# Tuning a nanobody against a DUF4258 protein

The starting design was a 119-residue nanobody, modelled with all three CDR loops and part of its framework against a DUF4258 domain-containing protein from Actinomycetes. Nothing here was measured at the bench: structures and binding effects alike are computational predictions.

Target, possibly one domain of the full protein: MRIHLGLVTATPSVERKLRSKHRGLTLADVRAAIQWPAVCASAWDDHPEYGRRLMAIGNDGRGEIVCYLTPIPYWDEDADTWALRTAWRL

Starting nanobody: QVQLVESGGGLVQAGGSLRLSCTASGRTSHIEGMAWFRQAPGKEREFLATVLWHSGFTYYMDSVKGRFTISRDKGKNTVYLQMDSLKPEDTAVYYCTAYVDDPDSVEYWGQGTQVTVSS

Backbone model:
Amino acid sequence: MRIHLGLVTATPSVERKLRSKHRGLTLADVRAAIQWPAVCASAWDDHPEYGRRLMAIGNDGRGEIVCYLTPIPYWDEDADTWALRTAWRL
Amino acid sequence: QVQLVESGGGLVQAGGSLRLSCTASGRTSHIEGMAWFRQAPGKEREFLATVLWHSGFTYYMDSVKGRFTISRDKGKNTVYLQMDSLKPEDTAVYYCTAYVDDPDSVEYWGQGTQVTVSS
């Protein structure tokens, strides 16, 4: 099954965490790395506490960014829209 | 808090191999991934490889793909970097990092271990 990251969204609290705790990472950086038409690697990850999340790794032109996402709605693995949970620059 | 301790560095001749280890301690249950970086004198720090902690998914920079292998042992909270076919250009301080879901910090670093590859 091919995952399509048509729109990556983030809550204000996730955006604040990325900015303050993740070396100034922004939603725009994440979108450049993984949101269509960007090409990224992805795989499902089963976290023991948070459950199933999509991992995506892409490059925003400055380097690799690792992202964890859940679909919107959370049960729809064919979703076009995805919620960013966390990300970090490699 | 997570503490990282690297080991396994040293002096090796070109063409040789080394295996680096990095053991995490403290609040390790929230580790999302671990990675290896290196920094040669006068150069910027360079990402090499990462392993995602729960899935075991690995990702490599092209410069080391095929020569370096990252692996992890979840039971020992340890990540490894097997370095084969070493070149003088691989001479650097090698750093282990851990990425955690933690309100205080997302990224922890070890102190580094020196790898020197002689011609």
């Amino acid at each position: 099954m091919r995952i399509h990251l048509g729109l990556v969204t983030a809550t204000p609290s996730v955006e604040r965490k990325l900015r303050s705790k993740h070396r100034g990472l922004t939603l725009a950086d994440v979108r450049a790395a993984i949101q269509w038409p960007a090409v990224c690697a992805s795989a499902w990850d089963d976290h023991p506490e948070y459950g199933r999340r999509l991992m995506a790794i892409g490059n925003d032109g400055r380097g690799e960014i690792v992202c964890y996402l859940t679909p919107i709605p959370y049960w729809d693995e064919d979703a076009d829209t995805w919620a960013l949970r966390t990300a970090w620059r490699l | 808090q997570v503490q990282l301790v690297e080991s396994g560095g040293g002096l090796v001749q070109a063409g040789g191999s080394l295996r680096l280890s990095c053991t995490a301690s403290g609040r390790t249950s929230h580790i999302e991934g671990m990675a290896w970086f290196r920094q040669a004198p006068g150069k910027e720090r360079e990402f090499l490889a990462t392993v995602l902690w729960h899935s075991g998914f690995t990702y490599y920079m092209d410069s080391v793909k095929g020569r370096f292998t990252i692996s992890r042992d979840k039971g020992k909270n340890t990540v490894y970097l097997q370095m084969d076919s070493l070149k003088p250009e691989d001479t650097a301080v090698y750093y282990c990092t851990a990425y955690v879901d933690d309100p205080d910090s997302v990224e922890y670093w070890g102190q580094g271990t020196q790898v020197t590859v002689s011609s």

Residues are numbered sequentially along each chain, not by an antibody scheme. The nanobody's Leu52, Phe57 and Tyr59, in CDR2, covered the target's strand residues Met55 and Ile57, and Tyr59 also hydrogen-bonded to the target's Glu64. Tyr99 in CDR3 lay against the target's Trp88 and Leu90, with framework Phe37 and Phe47 also meeting Leu90. Salt bridges joined the nanobody's Glu32, Asp101 and Glu107 to the target's Arg53, Lys17 and Arg23, respectively.

Each trial mutated the nanobody and was compared with the parent sequence, meaning the top-ranked design at that point.

## Trial 1: Position 99

Phenylalanine in place of Tyr99 was predicted to be strongly deleterious. The CDR3 tyrosine had rested against the target's Trp88 and Leu90, but the variant could not be placed reliably on the target. Only a hydroxyl was removed, which suggests that it mattered, although the starting contacts showed no hydrogen bond to explain why.

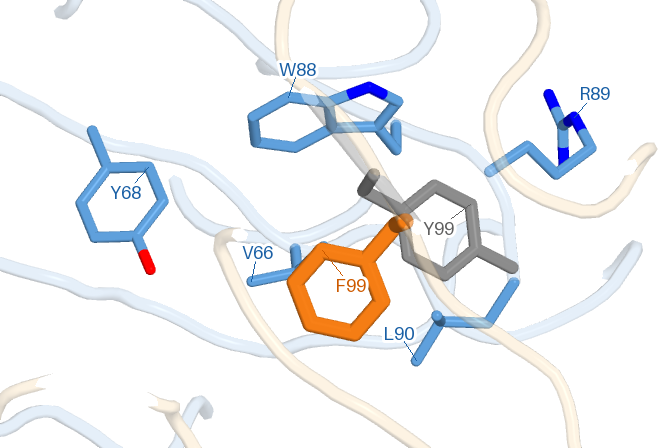
Phenylalanine in place of Tyr99 near the target's Trp88 and Leu90, with the old side chain gray, the new one orange and target residues blue. The close-ups each come from a single predicted structure, whose polar contacts are dashed; a bond that most other predictions lack is treated as absent in the text.

## Trial 2: Position 30

Methionine in place of His30 was predicted to be neutral. This CDR1 position sat at the rim of the interface, where histidine grazed the target's Glu49 and methionine grazed Tyr50. Trading one faint contact for another apparently mattered little, and the parent sequence stayed.

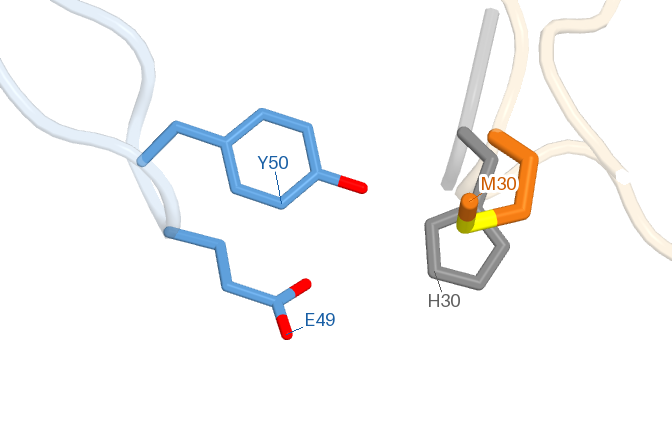
Methionine in place of His30, beside the target's Glu49 and Tyr50.

## Trial 3: Positions 50, 103 and 107

With isoleucine in place of Thr50, alanine in place of Pro103 and arginine in place of Glu107, the design ranked about the same. Ile50 in CDR2 brushed the target's Ile57 as well as Leu90, while Ala103 in CDR3 gave up a faint touch on the target's Lys21. Arg107 replaced the salt bridge to the target's Arg23 with two neighboring positive charges. That would ordinarily be costly, and the contacts did not show why it was tolerated. None of these mutations was kept.

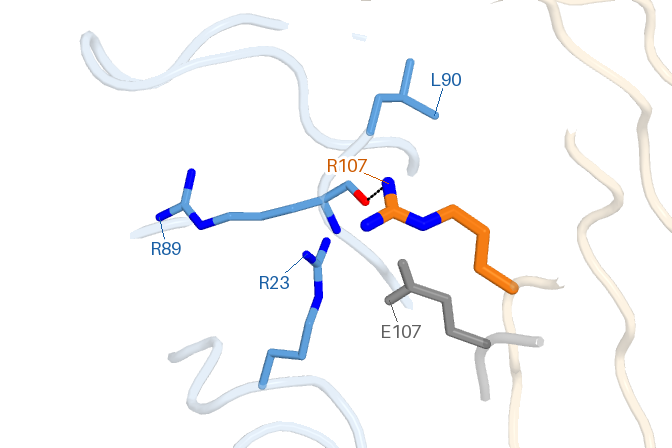
Arginine in place of Glu107, with the target's Arg23, Arg89 and Leu90.

## Trial 4: Positions 57 and 104

Leucine in place of Phe57, together with serine in place of Asp104, made the nanobody much less likely to bind, by the model. Phe57 had covered the target's Met55 and Ile57, whereas Asp104 in CDR3 only skimmed Lys21. The variant had no dependable binding geometry, and the loss could not be assigned to either mutation.

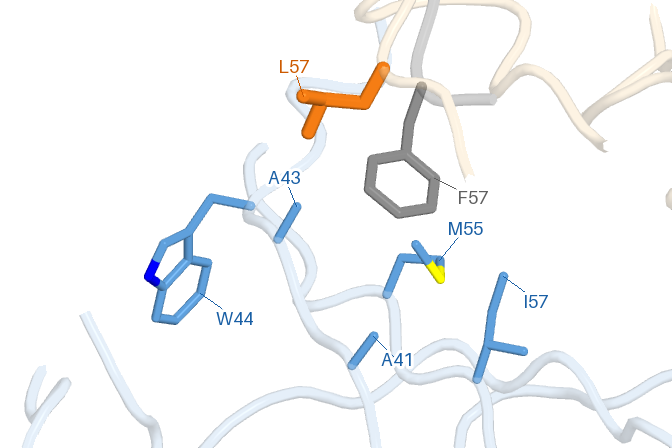
Leucine in place of Phe57, near the target's Met55 and Ile57.

## Trial 5: Positions 99 and 101

The predicted effect of leucine in place of Tyr99 and proline in place of Asp101 was strongly negative. The pair removed the ring lying against the target's Trp88 and Leu90 and the charge paired with its Lys17. Proline also restricts the backbone and may have reshaped CDR3, but no trustworthy complex emerged to show this.

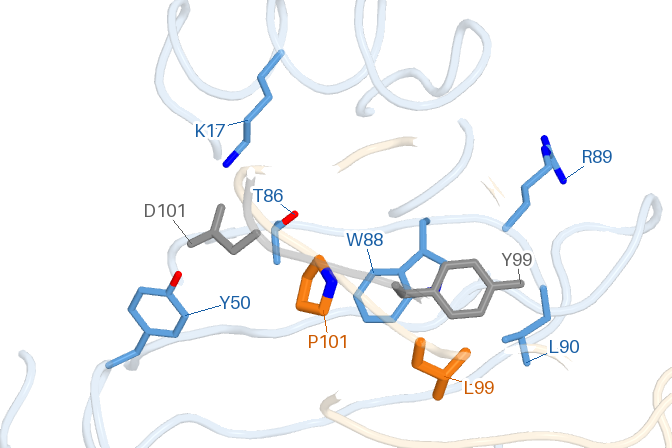
Leucine in place of Tyr99 and proline in place of Asp101, with the target's Lys17, Trp88 and Leu90.

## Trial 6: Positions 55 and 104

Glycine in place of Ser55 and tryptophan in place of Asp104 were together predicted to be beneficial. Position 55 in CDR2 kept its hydrogen bond to the target's Asp45, a backbone interaction that needs no serine side chain. Trp104, despite its bulk, met the target's Lys21 as lightly as aspartate had. These contacts left the gain unexplained. Both mutations entered the parent sequence.

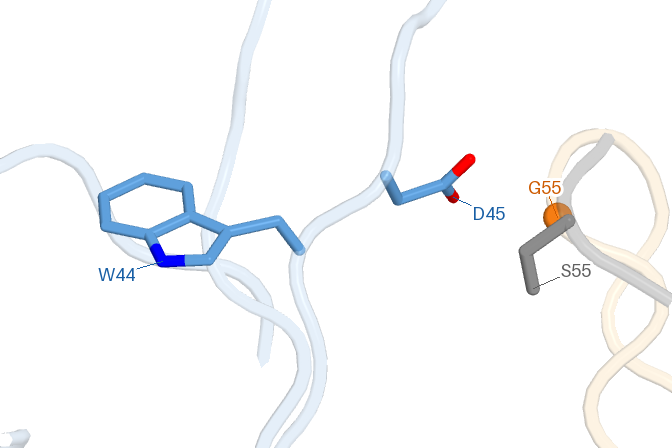
Glycine in place of Ser55, beside the target's Trp44 and Asp45.

## Trial 7: Position 54

Asparagine in place of His54 was predicted to stabilize the complex. The CDR2 histidine had leaned on the target's loop residues His47 and Pro48. Asparagine kept the His47 contact, settled against Asp45, and hydrogen-bonded to both Asp45 and the backbone of Asp46. A small, neutral amide that donates hydrogen bonds probably suited this acidic stretch, and it was carried forward.

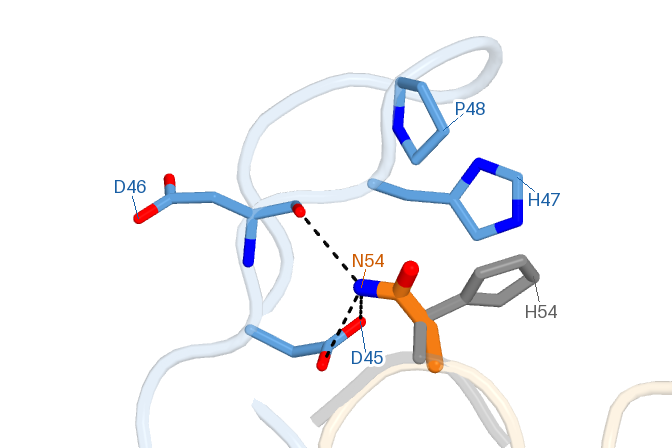
Asparagine in place of His54, with the target's Asp45, Asp46, His47 and Pro48.

## Trial 8: Positions 50, 52 and 99

A variant with glutamine in place of both Thr50 and Leu52, and asparagine in place of Tyr99, ranked far worse. In the current parent sequence, Thr50 met the target's Leu90, and Leu52 nestled among its Met55, Val66 and Trp88. Tyr99 lay against Trp88 and now hydrogen-bonded to the target's Thr86. Polar amides plausibly matched this largely greasy surface poorly, though the variant's placement was too uncertain to tell.

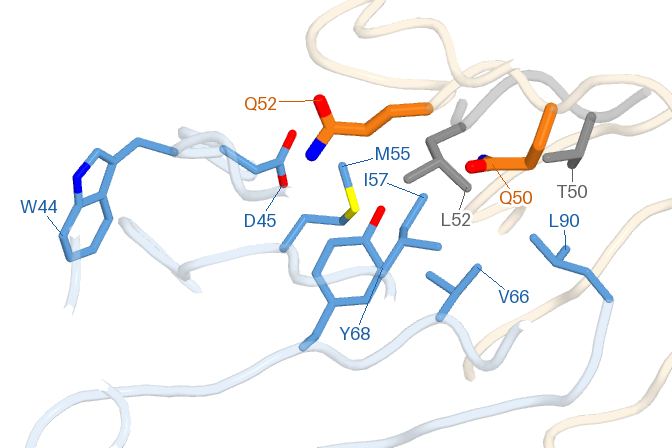
Glutamine in place of Thr50 and Leu52, near the target's Met55, Val66 and Leu90.

## Trial 9: Positions 57 and 106

Isoleucine in place of both Phe57 and Val106 was predicted to be deleterious. Position 57 still met the target's Met55, and position 106 in CDR3 still met its Lys21 and His22. With the partners unchanged, a poorer fit of shape was possible, but the contacts singled out neither mutation.

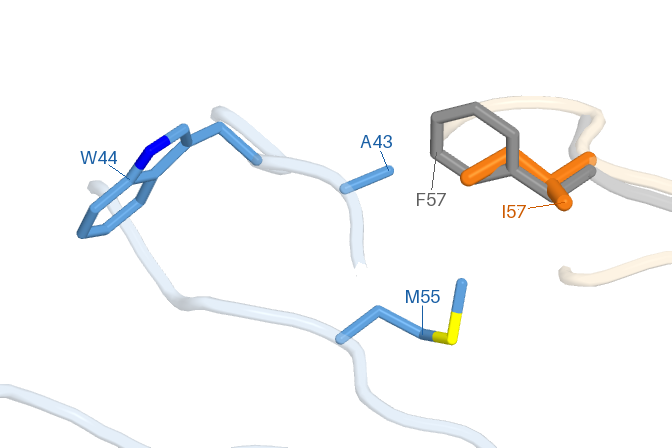
Isoleucine in place of Phe57, with the target's Ala43, Trp44 and Met55.

## Trial 10: Position 99

Alanine in place of Tyr99 left the nanobody less likely to bind, by the model. Alanine still reached the target's Trp88 but lost the hydrogen bond to Thr86, and a methyl group offers far less surface than a ring. Curiously, the penalty was milder than phenylalanine's had been in an earlier parent sequence, so size alone could not explain the preference for tyrosine.

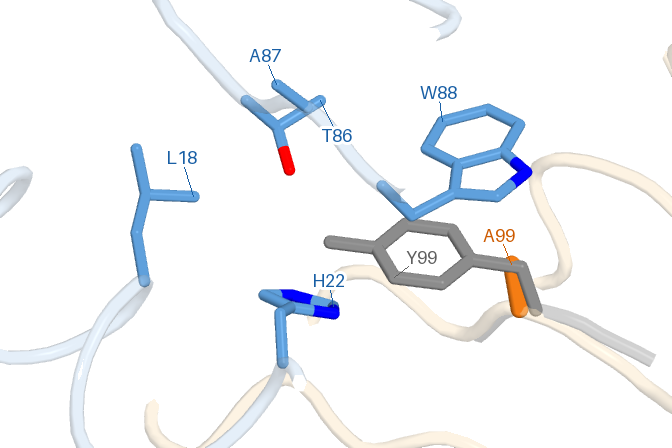
Alanine in place of Tyr99, near the target's Thr86 and Trp88.

## Trial 11: Positions 50, 99 and 102

Arginine in place of Thr50, leucine in place of Tyr99 and lysine in place of Asp102 were predicted to destabilize the complex severely. No reliable arrangement was found. Asp102 in CDR3 had lacked a consistent partner, but the other mutations put a long, charged side chain where threonine met the target's Leu90 and removed tyrosine's bond to Thr86. Either could have contributed, as could the added positive charge in CDR3.

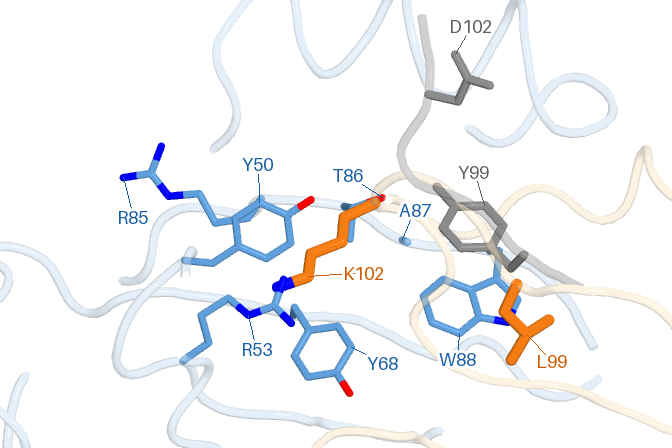
Leucine in place of Tyr99 and lysine in place of Asp102, overlaid on the parent sequence's pose near the target's Arg53, Thr86 and Trp88.

## Trial 12: Position 107

For lysine in place of Glu107, the predicted effect was strongly negative. The mutation removed the acid paired with the target's Arg23, and the model could no longer position the nanobody with confidence. Charge repulsion is a natural suspect, yet arginine had been tolerated here in trial 3, with other mutations and a different parent sequence. The cost of a positive charge therefore seemed to depend on the side chain or its context.

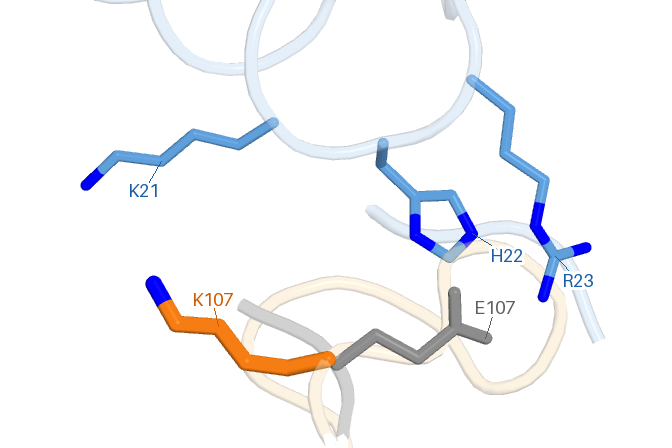
Lysine in place of Glu107, overlaid on the parent sequence's pose beside the target's Lys21, His22 and Arg23.

## Trial 13: Positions 33 and 54

Serine in place of Gly33, combined with aspartate in place of Asn54, ranked far worse and gave no credible complex. Aspartate resembles asparagine in shape, but it lacks the amide's hydrogen-bond donor and would bring negative charge to the target's Asp45 and Asp46. That was a plausible cause, although serine in CDR1 might also have crowded the target's Trp88, which glycine had just brushed.

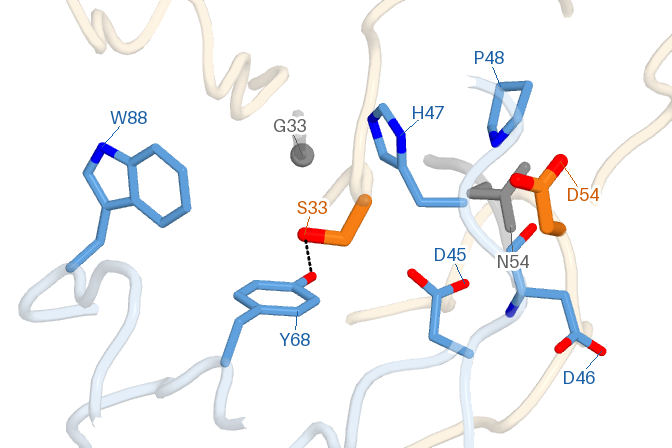
Serine in place of Gly33 and aspartate in place of Asn54, with the target's Asp45, Asp46 and Trp88.

## Trial 14: Positions 57 and 103

Leucine in place of Phe57 and arginine in place of Pro103 had a neutral predicted effect. Leucine kept the target's Met55 and added its Ser42 and Ile57, while Arg103 lost the backbone hydrogen bond that proline had made with the target's Lys21. Elsewhere, the nanobody's Glu32, Leu52 and Ser105 gained contacts with the target's Tyr68, Ile57 and Lys21, respectively. Gains and losses may have cancelled. The parent sequence stayed, but unlike trial 4, this showed that position 57 could do without a ring.

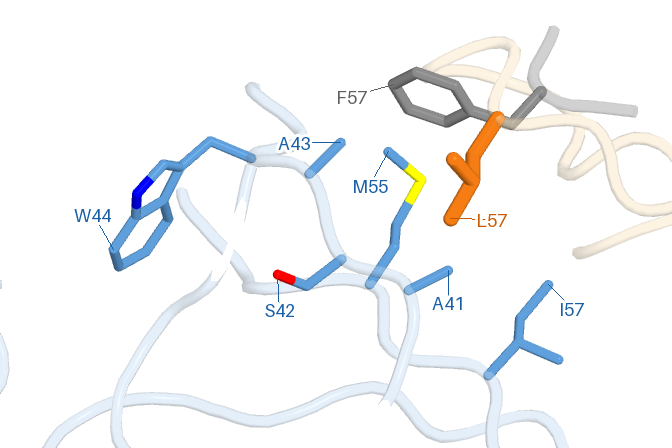
Leucine in place of Phe57, among the target's Ser42, Met55 and Ile57.

## Trial 15: Position 59

Glutamine in place of Tyr59 was predicted to be strongly deleterious. It preserved the hydrogen bond to the target's Glu64 and reached Leu90, but lost the ring's close fit against Ile57 and Glu64. The nanobody's Phe37 also parted from Leu90. The hydrogen bond alone was evidently not enough, which pointed to tyrosine's broad aromatic surface as important.

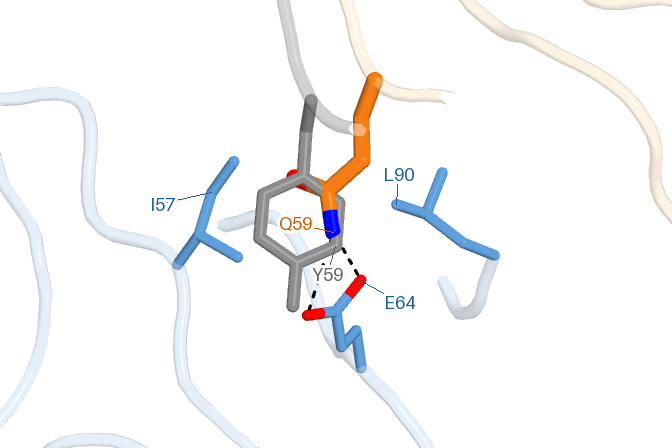
Glutamine in place of Tyr59, with the target's Ile57, Glu64 and Leu90.

## Trial 16: Positions 52 and 99

With isoleucine in place of Leu52 and alanine in place of Tyr99, the design ranked worse. Ile52 retained the target's Met55 and Val66 but lost Trp88, and Ala99 again lacked the bond to Thr86. The nanobody's Met61 gained a contact with the target's Glu64. Since Ala99 alone had already been unfavorable, isoleucine's own effect remained unclear.

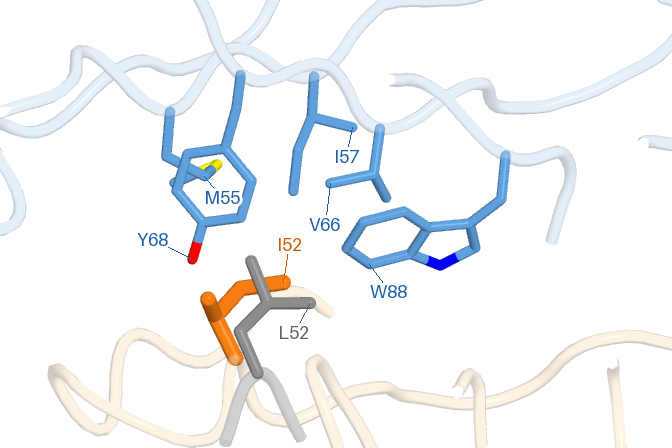
Isoleucine in place of Leu52, near the target's Met55, Val66 and Trp88.

## Trial 17: Positions 52, 99 and 106

Arginine in place of Leu52, histidine in place of Tyr99 and aspartate in place of Val106 made binding much less likely, by the model. The complex was too uncertain to read. Burying arginine among the target's Met55, Val66 and Trp88 would probably be costly, but tyrosine's contacts and valine's fit against the target's Lys21 and His22 were disturbed at the same time.

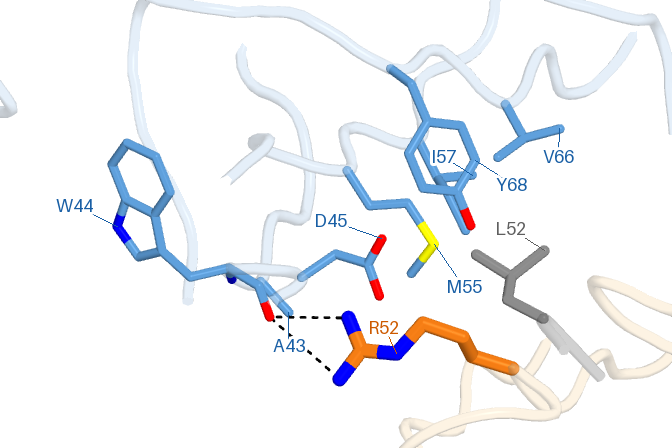
Arginine in place of Leu52, with the target's Met55, Ile57 and Val66.

## Trial 18: Positions 31, 55 and 106

Leucine in place of Ile31, serine in place of Gly55 and glycine in place of Val106 were jointly predicted to stabilize the complex. Position 31 in CDR1 stayed clear of the target, the restored Ser55 only grazed the target's Asp45, and Gly106 loosened the contact with its Lys21 and His22.

The new interactions lay elsewhere. The nanobody's His30 met the target's Glu49, Asp102 formed a salt bridge with Lys17, and Glu107 hydrogen-bonded to His22, although Tyr99 lost its bond to Thr86. Glycine may have let CDR3 settle differently, but no mutation was tested alone. All three joined the parent sequence.

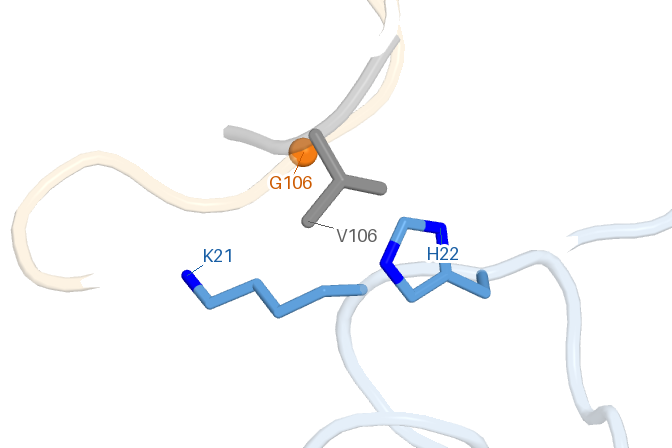
Glycine in place of Val106, beside the target's Lys21 and His22.

## Trial 19: Positions 105 and 106

The predicted effect of isoleucine in place of Ser105 and asparagine in place of Gly106 was negative. Serine had rested against the target's Lys17, whereas isoleucine found no lasting partner, and position 106 remained only lightly engaged. The nanobody's Phe57 and Tyr59 moved toward the target's Ala41, giving up the Ile57 contact and the Glu64 hydrogen bond, respectively, and His30 left the target's Glu49. Larger CDR3 side chains may have shifted the whole nanobody.

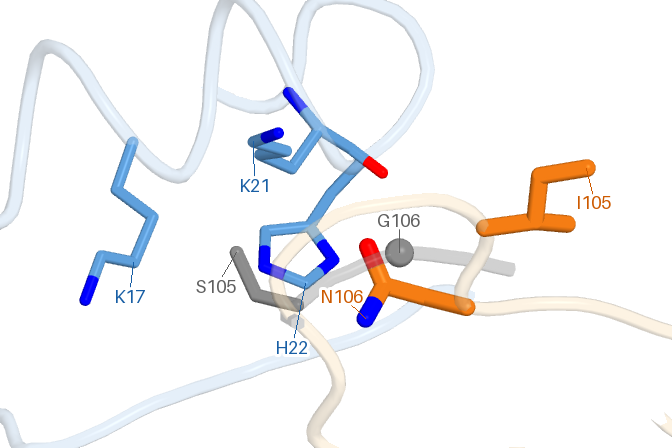
Isoleucine in place of Ser105 and asparagine in place of Gly106, with the target's Lys17, Lys21 and His22.

## The final design

The best design came from trial 18. It ranked far better than the start, and its interface was predicted with confidence. It carried leucine in place of Ile31, asparagine in place of His54, tryptophan in place of Asp104 and glycine in place of Val106, with position 55 back to serine.

Final nanobody: QVQLVESGGGLVQAGGSLRLSCTASGRTSHLEGMAWFRQAPGKEREFLATVLWNSGFTYYMDSVKGRFTISRDKGKNTVYLQMDSLKPEDTAVYYCTAYVDDPWSGEYWGQGTQVTVSS

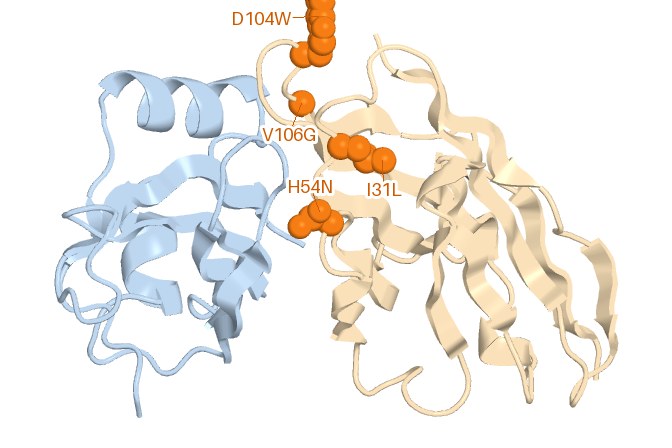
The whole final complex, with the target pale blue, the nanobody pale orange and side chains that differ from the start as orange spheres.

## What this target wants from a binder

The predictions favored hydrophobic cover for the target's Met55, Ile57, Val66, Trp88 and Leu90, supplied by the nanobody's Phe37, Phe47, Thr50, Leu52, Phe57, Tyr59 and Tyr99. The two tyrosines had the clearest support: every variant replacing either ranked worse. Position 57 accepted leucine in one setting.

Around that core, the model favored a neutral hydrogen-bond donor, Asn54, facing the target's Asp45 and Asp46. This was the only gain traced to a single mutation. Acidic side chains at nanobody positions 32, 101, 102 and 107 matched the target's Arg53, Lys17 and Arg23, and small residues at 105 and 106 appeared to suit the region around its Lys21.

The predictions argued against replacing Tyr59 or Tyr99 and against lysine at 107. More tentatively, because these mutations came in groups, they disfavored glutamine or arginine at 50 and 52, an acid at 54, and extra bulk at 105 and 106.